Interviewer: The target is the endolytic peptidoglycan transglycosylase RlpA from Tolumonas.

Target sequence: MRFSVTTTVLYRCSRVLLLAALFSACTSQEVSYRMRPTKMTVRTDIGSYSGFQFKEYAGPIVNDEEYARMTPRQRRKMGLLSPVYEAPSQRGNNGYEIDGKYYPIWKDIKEYTAEGLASWYGPGFHGRLTANGEVYDQYAISAAHQSLPLPSFIHVTNLDNGRTLVVRVNDRGPFVGDRLLDLSYGAAARLGIVEDGVVRVKIELINAASPLLLSSRN

Starting minibinder sequence: MIKLPGVTLEEFKEYFEQHFNPNWENYERAREYAIAVFEGRMTVEELKEAVDEGDFRHLLRFFAFVQSYL

A model of the two together, with the target as the first chain:
Amino acid sequence: MRFSVTTTVLYRCSRVLLLAALFSACTSQEVSYRMRPTKMTVRTDIGSYSGFQFKEYAGPIVNDEEYARMTPRQRRKMGLLSPVYEAPSQRGNNGYEIDGKYYPIWKDIKEYTAEGLASWYGPGFHGRLTANGEVYDQYAISAAHQSLPLPSFIHVTNLDNGRTLVVRVNDRGPFVGDRLLDLSYGAAARLGIVEDGVVRVKIELINAASPLLLSSRN
Amino acid sequence: MIKLPGVTLEEFKEYFEQHFNPNWENYERAREYAIAVFEGRMTVEELKEAVDEGDFRHLLRFFAFVQSYL
């Protein structure tokens, strides 16, 4: 359960209301934007890269054929996603500018395939809001993209090892180099990307309105 | 240069505090640089030279995050 950030900003700020004023005046750590996340049972101090056991959290490895045969319930039991249609979030879907470069949002995009470099989030983001107002959970299967509508679902293939994963795009970035995608730690671990840091991937937008579109991931 | 029409410095500071975990070892330095960029005292290119690549990536994503409210 998550109150969209409606909170958006509870331990965050006045625009959220409630929260901002008090944060600025009274409490040092309660800030949040409309928030939040419950599953906010996740501790912000774990996931420190020095003490957490990343290699023991590899997650299940499931190929496309196995994935396609699973029901949504079976996928959830393994921590995997099933694409569903969702209207664009209220936040994170306006074009924006970084360092003089404008990034449009691809409204109404129906088909998209790209190859490029993917990396994954570093520490410091767990528990904070993504660009569309969700709480970044480093163990969930999520990603950042410059221009896809938020949220979107993509099929990601690690071109070095052939692993695939359905990933929810809920954030913006990356903006350094020619990187195509930043993955959550949980997505990167399942794709086998964590140790290498950066790998080549192929991504394909999934149209959640039709199961038939899942097969085009190859 | 980052264009954030209608965002006050106080709001920008609160957005930073919401976005980053204060246990991040570079938190205070990153905060001061983000404010400098917001106030026009530092360019994005100067920021790129002032921090390592990982911190630079984090700060660029933060600037995109703030713009999501506009």
């Amino acid at each position: 359960m998550r109150f969209s950030v409606t909170t958006t900003v509870l331990y965050r700020c006045s625009r959220v209301l409630l929260l901002a004023a008090l944060f600025s005046a009274c409490t040092s750590q309660e800030v949040s934007y409309r928030m939040r996340p419950t599953k906010m049972t996740v501790r912000t101090d774990i996931g420190s890269y020095s003490g957490f056991q990343f290699k023991e959290y590899a997650g299940p490895i499931v190929n496309d054929e196995e994935y396609a045969r699973m029901t949504p319930r079976q996928r959830r039991k393994m921590g995997l996603l099933s694409p569903v249609y969702e209207a664009p979030s209220q936040r994170g879907n306006n074009g924006y500018e970084i360092d003089g470069k404008y990034y449009p949002i691809w409204k109404d995009i129906k088909e998209y395939t790209a190859e490029g470099l993917a990396s994954w989030y570093g520490p410091g983001f767990h528990g904070r809001l993504t660009a569309n107002g969700e709480v970044y959970d480093q163990y969930a299967i999520s990603a950042a993209h410059q221009s896809l509508p938020l949220p979107s679902f993509i099929h990601v293939t690690n071109l070095d090892n052939g692993r695939t994963l359905v990933v929810r795009v809920n954030d913006r970035g990356p903006f350094v180099g020619d990187r195509l995608l930043d993955l959550s730690y949980g997505a990167a671990a399942r794709l086998g990307i964590v140790e290498d840091g950066v790998v080549r991937v192929k991504i394909e937008l999934i149209n959640a309105a039709s199961p038939l579109l899942l097969s085009s991931r190859n | 240069m980052i264009k954030l029409p209608g965002v006050t410095l106080e709001e920008f500071k609160e957005y930073f505090e919401q976005h980053f975990n204060p246990n991040w070892e570079n938190y205070e330095r990153a905060r001061e640089y983000a404010i400098a960029v917001f106030e026009g005292r530092m360019t994005v290119e100067e920021l790129k030279e002032a921090v390592d690549e990982g911190d630079f990536r984090h700060l660029l994503r933060f600037f995109a995050f703030v713009q999501s409210y506009l």

Designer: Every structure and binding outcome here is a computed prediction, with no measurement behind it.

Interviewer: What does His19Asn do in the binder's first helix?

Designer: It ranks lower than the starting design. His19 rests against target Phe125, and with asparagine the binder cannot be placed reliably. A small amide may be a poor substitute for one ring lying against another.

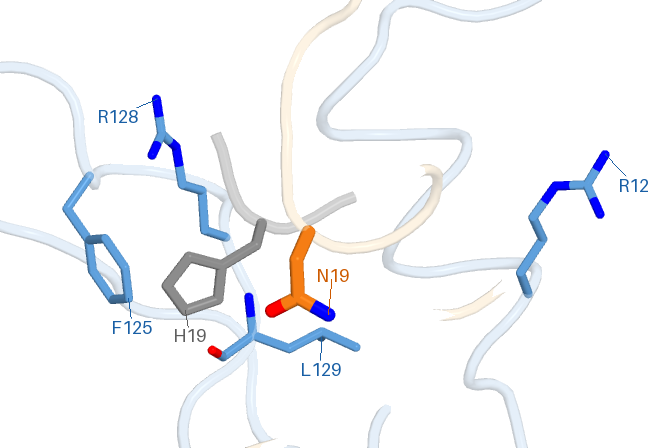
His19Asn near target Phe125, Arg128 and Leu129, with the old side chain gray, the new one orange and target residues blue. In every panel, a dashed line is a polar contact in that particular model; only those that persist from model to model count as bonds in the text.

Interviewer: And Gln67Arg, in the fourth helix?

Designer: Predicted binding is greatly reduced. Gln67 lies against target Tyr96 and hydrogen-bonds to the backbone of neighboring Glu97, both in a strand. The variant has no dependable bound structure, but arginine's length and charge plausibly spoil a fit suited to a neutral amide.

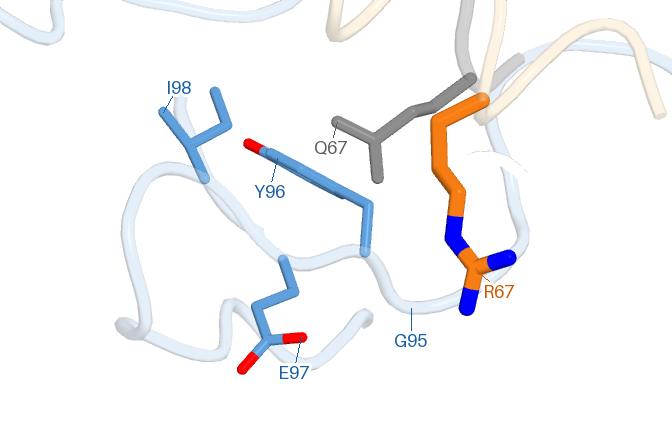
Gln67Arg beside target Tyr96, Glu97 and Ile98.

Interviewer: How does Val44Asn fare in the third helix?

Designer: That replacement ranks lower. Val44 touches Asp99 in a target loop, yet a polar side chain beside this charged residue brings no benefit. The variant's placement is uncertain, so the contacts leave the cause open.

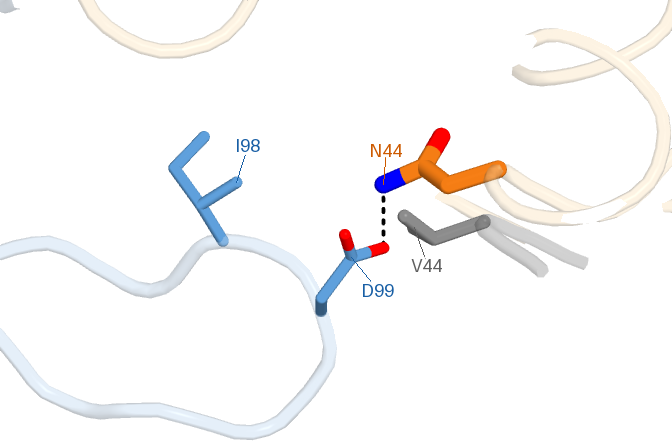
Val44Asn with target Ile98 and Asp99.

Interviewer: Back in the fourth helix, what about Phe65Met?

Designer: It reduces predicted binding. Phe65 covers target Leu129 and Thr130, and no clear binding arrangement emerges with methionine. Both side chains are hydrophobic, which suggests that the ring's shape or rigidity matters too.

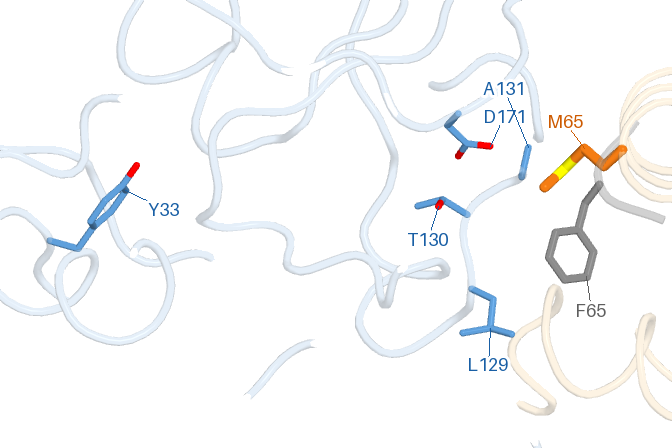
Phe65Met near target Leu129, Thr130 and Ala131.

Interviewer: What happens with Leu60Gln, in the same helix?

Designer: The design ranks far lower. Leu60 sits on a hydrophobic patch formed by target Ile98 and Phe175. The variant's geometry is unresolved, but burying an amide there would probably cost it hydrogen bonds to water with little in return.

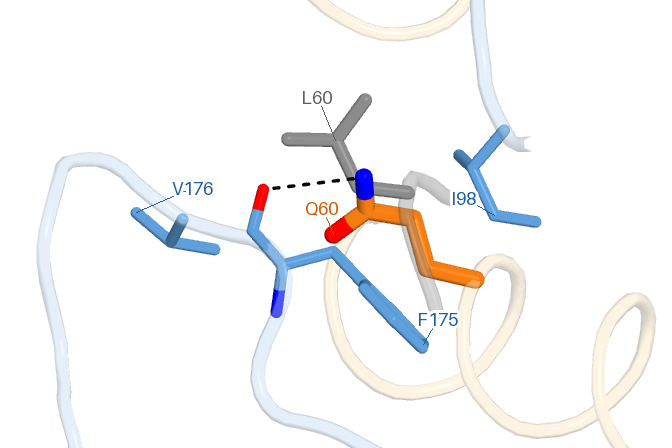
Leu60Gln with target Ile98, Phe175 and Val176.

Interviewer: And Arg57Leu, a turn earlier?

Designer: Predicted binding is sharply reduced. Arg57 forms a salt bridge with target Asp182, hydrogen-bonds to target Ser119 and leans on target Val176, though the target's like-charged Arg179 is close. Leucine yields no trustworthy complex. I infer that the polar bonds are worth much more than any relief from repulsion.

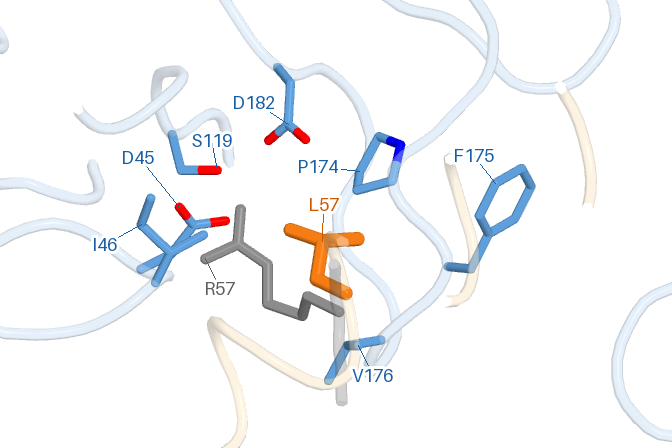
Arg57Leu among target Ser119, Val176 and Asp182.

Interviewer: Where does Arg61Ile rank?

Designer: Far lower, so the starting design is still the current lead. Arg61, on the same helical face, also pairs with target Asp182 and lies along target Tyr121. The variant cannot be positioned with confidence, but isoleucine has neither the charge nor the reach for that salt bridge, a likely reason for the drop.

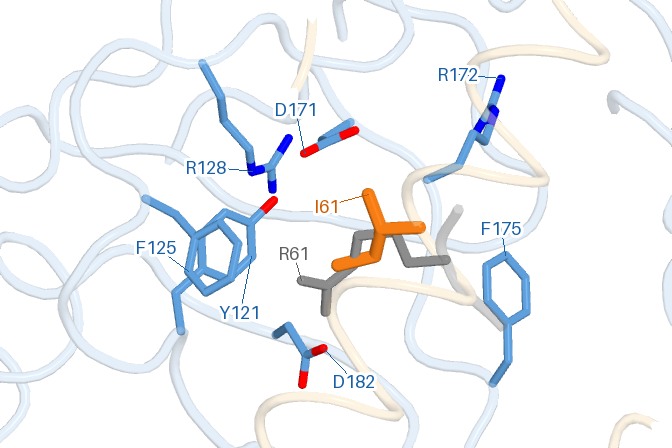
Arg61Ile near target Tyr121, Phe125 and Asp182.

Interviewer: What comes of Gly54Met, early in the fourth helix?

Designer: Predicted binding is improved, and this becomes the current lead. Glycine has no lasting contact with the target, whereas methionine reaches target Tyr49. Farther along, binder Tyr69 gains packing against target Leu129, a hydrogen bond to the backbone of target Thr130, and another from its own backbone to target Arg91. Binder Glu53 no longer packs against target Val176. The added contacts may help, as may methionine's greater tendency to form a helix.

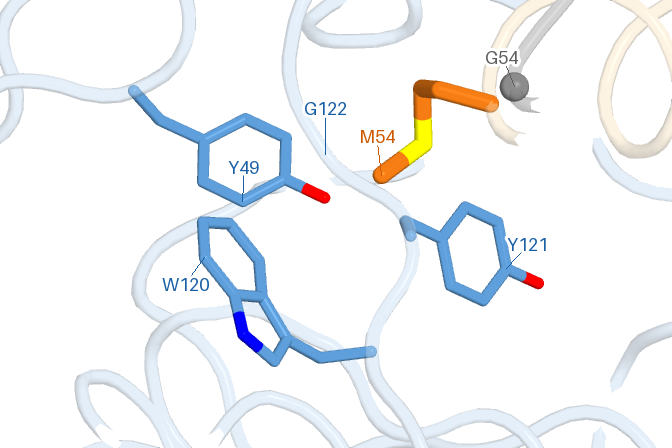
Gly54Met with target Tyr49, Tyr121 and Gly122.

Interviewer: With Met54 carried forward, what does Tyr69Phe do?

Designer: It ranks lower than the current lead. At the end of the fourth helix, Tyr69 nestles against target Arg91, Leu129 and Ala131 and hydrogen-bonds to the target backbone at Thr130 and Gly133. Phenylalanine keeps only the packing against Arg91. The binder shifts, its Ile2 meeting target Ile98 while its Phe20 and Met54 leave target Phe125 and Tyr49, respectively. The hydroxyl appears to hold the ring in place.

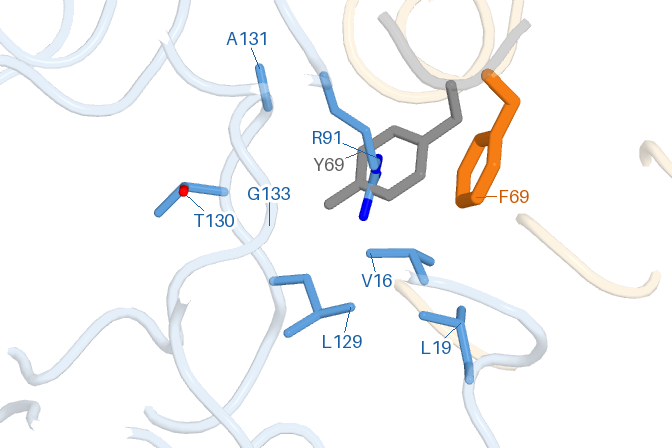
Tyr69Phe beside target Arg91, Leu129, Thr130 and Gly133.

Interviewer: How about Phe65Tyr?

Designer: This step reduces predicted binding. Tyrosine retains phenylalanine's contact with target Leu129 but loses the one with Thr130. The binder moves, again separating its Phe20 from target Phe125 and its Met54 from target Tyr49, and its Tyr69 now bonds to target Arg91 through the side chain instead of the backbone. Together with the methionine result, this suggests a preference for a plain aromatic ring.

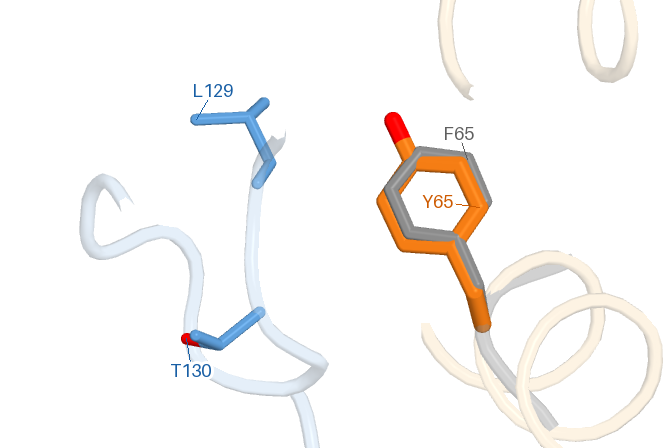
Phe65Tyr near target Leu129 and Thr130, with the old binder overlaid on the new pose.

Interviewer: What is the result for Tyr69Arg?

Designer: It ranks far lower. Arginine preserves the packing and backbone hydrogen bond with target Arg91, and both it and binder Ser68 bond to the backbone of target Ala131. However, tyrosine's packing against target Leu129 and Ala131 disappears, along with its bonds to target Thr130 and Gly133. Placing a positive charge beside Arg91 probably compounds those losses.

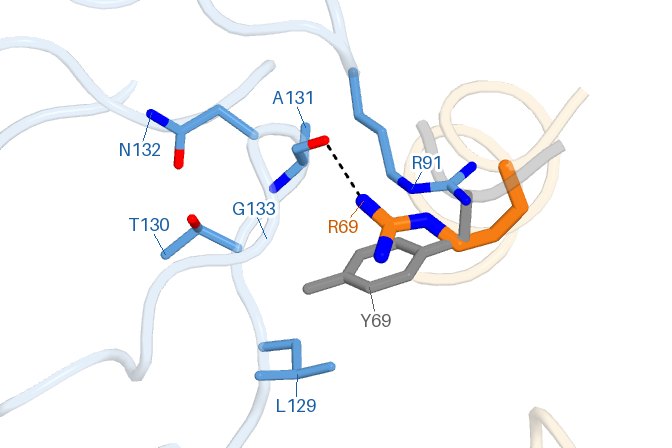
Tyr69Arg near target Arg91, Thr130 and Ala131, with the old binder superimposed on the new pose.

Interviewer: And Arg61His?

Designer: Predicted binding is reduced. Histidine touches target Phe125 and hydrogen-bonds to target Asp182 and the backbone of target Arg172, but gives up the salt bridge and the contact with target Tyr121. Binder His19 and Phe20 also come away from Phe125, and binder Tyr69 loses its backbone bond to target Arg91. As with isoleucine, a shorter, largely uncharged side chain seems unable to stand in for arginine.

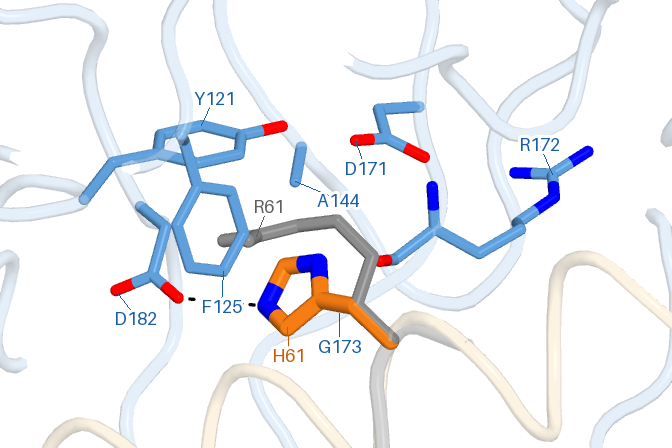
Arg61His among target Phe125, Arg172 and Asp182, with the old binder laid over the new pose.

Interviewer: How does Leu60Phe compare?

Designer: It ranks much lower. In the current lead, Leu60 presses against target Phe175, while the phenylalanine variant has no reliable placement. Since glutamine also fares badly, this site may need both hydrophobicity and something close to leucine's size and shape.

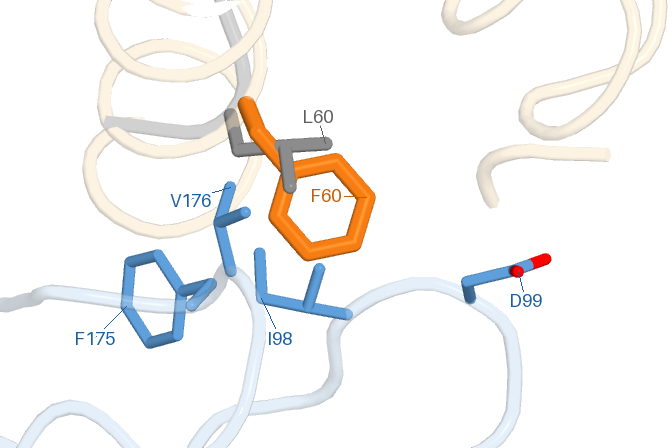
Leu60Phe near target Ile98, Phe175 and Val176, with the variant overlaid on the earlier design's pose.

Interviewer: What does Glu53Pro do, early in the fourth helix?

Designer: It greatly reduces predicted binding. Glu53 only grazes target Val176 and Arg179, and proline makes no persistent contact. At the helix's other end, binder Tyr69 loses its bonds to the target backbone at Thr130 and Gly133. Proline restricts the backbone and lacks an amide hydrogen, so it may distort the helix that carries most of the interface.

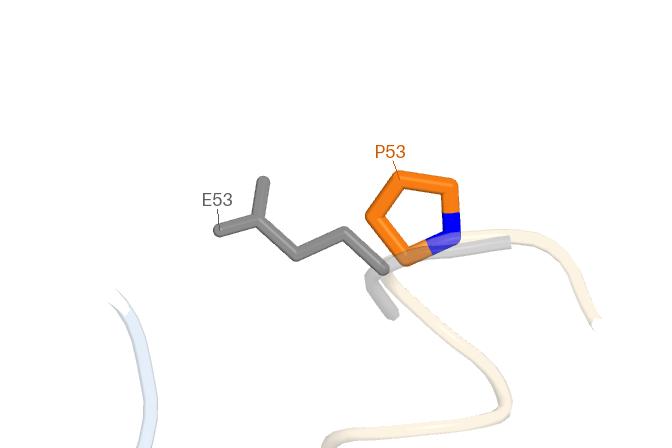
Glu53Pro with the old binder overlaid on the new pose and no target residue near enough to draw.

Interviewer: And Leu59Val, in that same helix?

Designer: This ranks far higher and joins Met54 in the current lead. Neither leucine nor valine makes sustained contact with the target, so the effect looks indirect. Binder Glu53 regains its packing against target Val176, and binder Arg57 adds packing against target Pro174 and Asp182, while binder Met54 leaves target Tyr49. The smaller side chain may let the helix settle differently, though the contacts do not establish that.

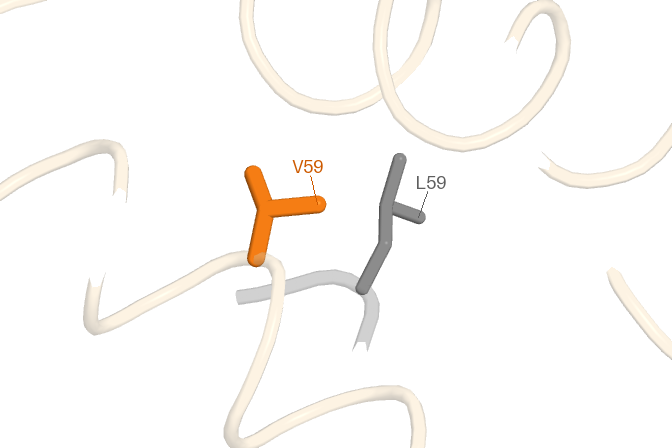
Leu59Val, with no target residue close enough to be shown.

Interviewer: On that background, how does Phe63Ile fare, a turn farther along?

Designer: It ranks far lower than the current lead. Phe63 only brushes target Ile98, and with isoleucine the bound arrangement is uncertain. So slight a contact does not explain so large a drop. The ring may instead support the binder's own fold.

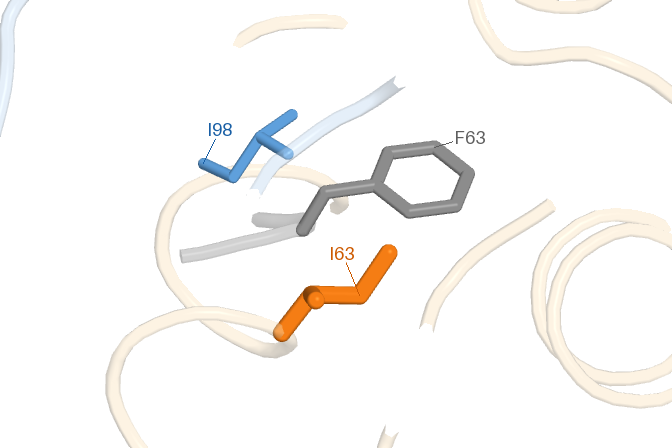
Phe63Ile beside target Ile98.

Interviewer: What about Met54Tyr?

Designer: Predicted binding is essentially unchanged, so methionine stays. In the current lead, Met54 rests on target Tyr121 and Gly122. Tyrosine contacts target Ile46, Tyr121 and Pro123 and hydrogen-bonds to the target backbone at Gly122 and Pro123. The binder shifts, with gains that include a salt bridge from its Arg57 to target Asp45, but its Tyr69 loses packing against target Leu129 and hydrogen bonds with target Arg91 and Thr130. Gains at one end of the helix seem to offset losses at the other.

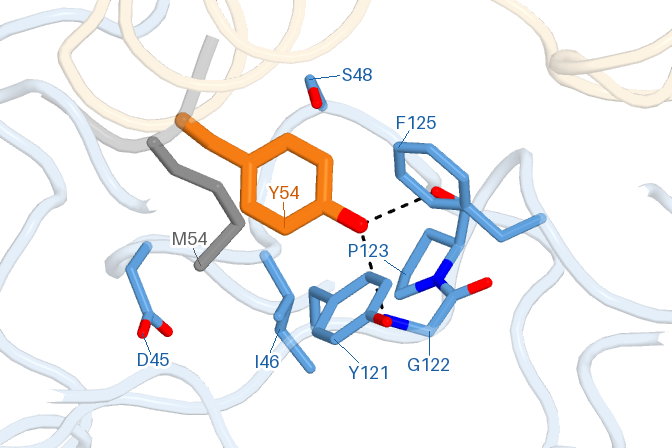
Met54Tyr among target Ile46, Tyr121, Gly122 and Pro123.

Interviewer: Which design ranks highest overall?

Designer: The one carrying Gly54Met/Leu59Val. It ranks far higher than the starting design, and its interface is predicted with confidence.

Final minibinder sequence: MIKLPGVTLEEFKEYFEQHFNPNWENYERAREYAIAVFEGRMTVEELKEAVDEMDFRHVLRFFAFVQSYL

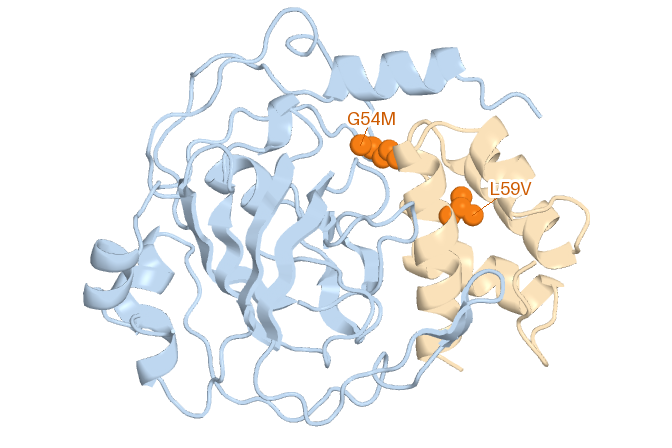
The whole Gly54Met/Leu59Val complex, with the target pale blue, the binder pale orange and the side chains that differ from the start as orange spheres.

Interviewer: What does this target want from a binder?

Designer: The predictions favor an interface carried by the binder's fourth helix, with both charged and hydrophobic anchors. Arg57 and Arg61 form salt bridges with target Asp182, and Leu60 supplies a medium-sized aliphatic side chain for target Ile98 and Phe175. Toward the helix's end, they favor a plain aromatic ring at position 65 against target Leu129 and Thr130, a neutral amide at 67 for the backbone of target Glu97, and tyrosine at 69, whose hydroxyl reaches the target backbone at Thr130 and Gly133. Outside that helix, binder His19 and Val44 are each preferred to asparagine.

At binder position 54, methionine ranks above glycine, and tyrosine does about as well as methionine despite making more contacts. Positions with little or no target contact matter too: valine is strongly favored over leucine at 59, and phenylalanine over isoleucine at 63, perhaps through the binder's internal packing.

The predictions argue against giving up either anchoring arginine, putting a polar or bulky aromatic residue at 60, placing arginine at 67 or 69, adding a hydroxyl at 65 or removing it at 69, and introducing proline at 53.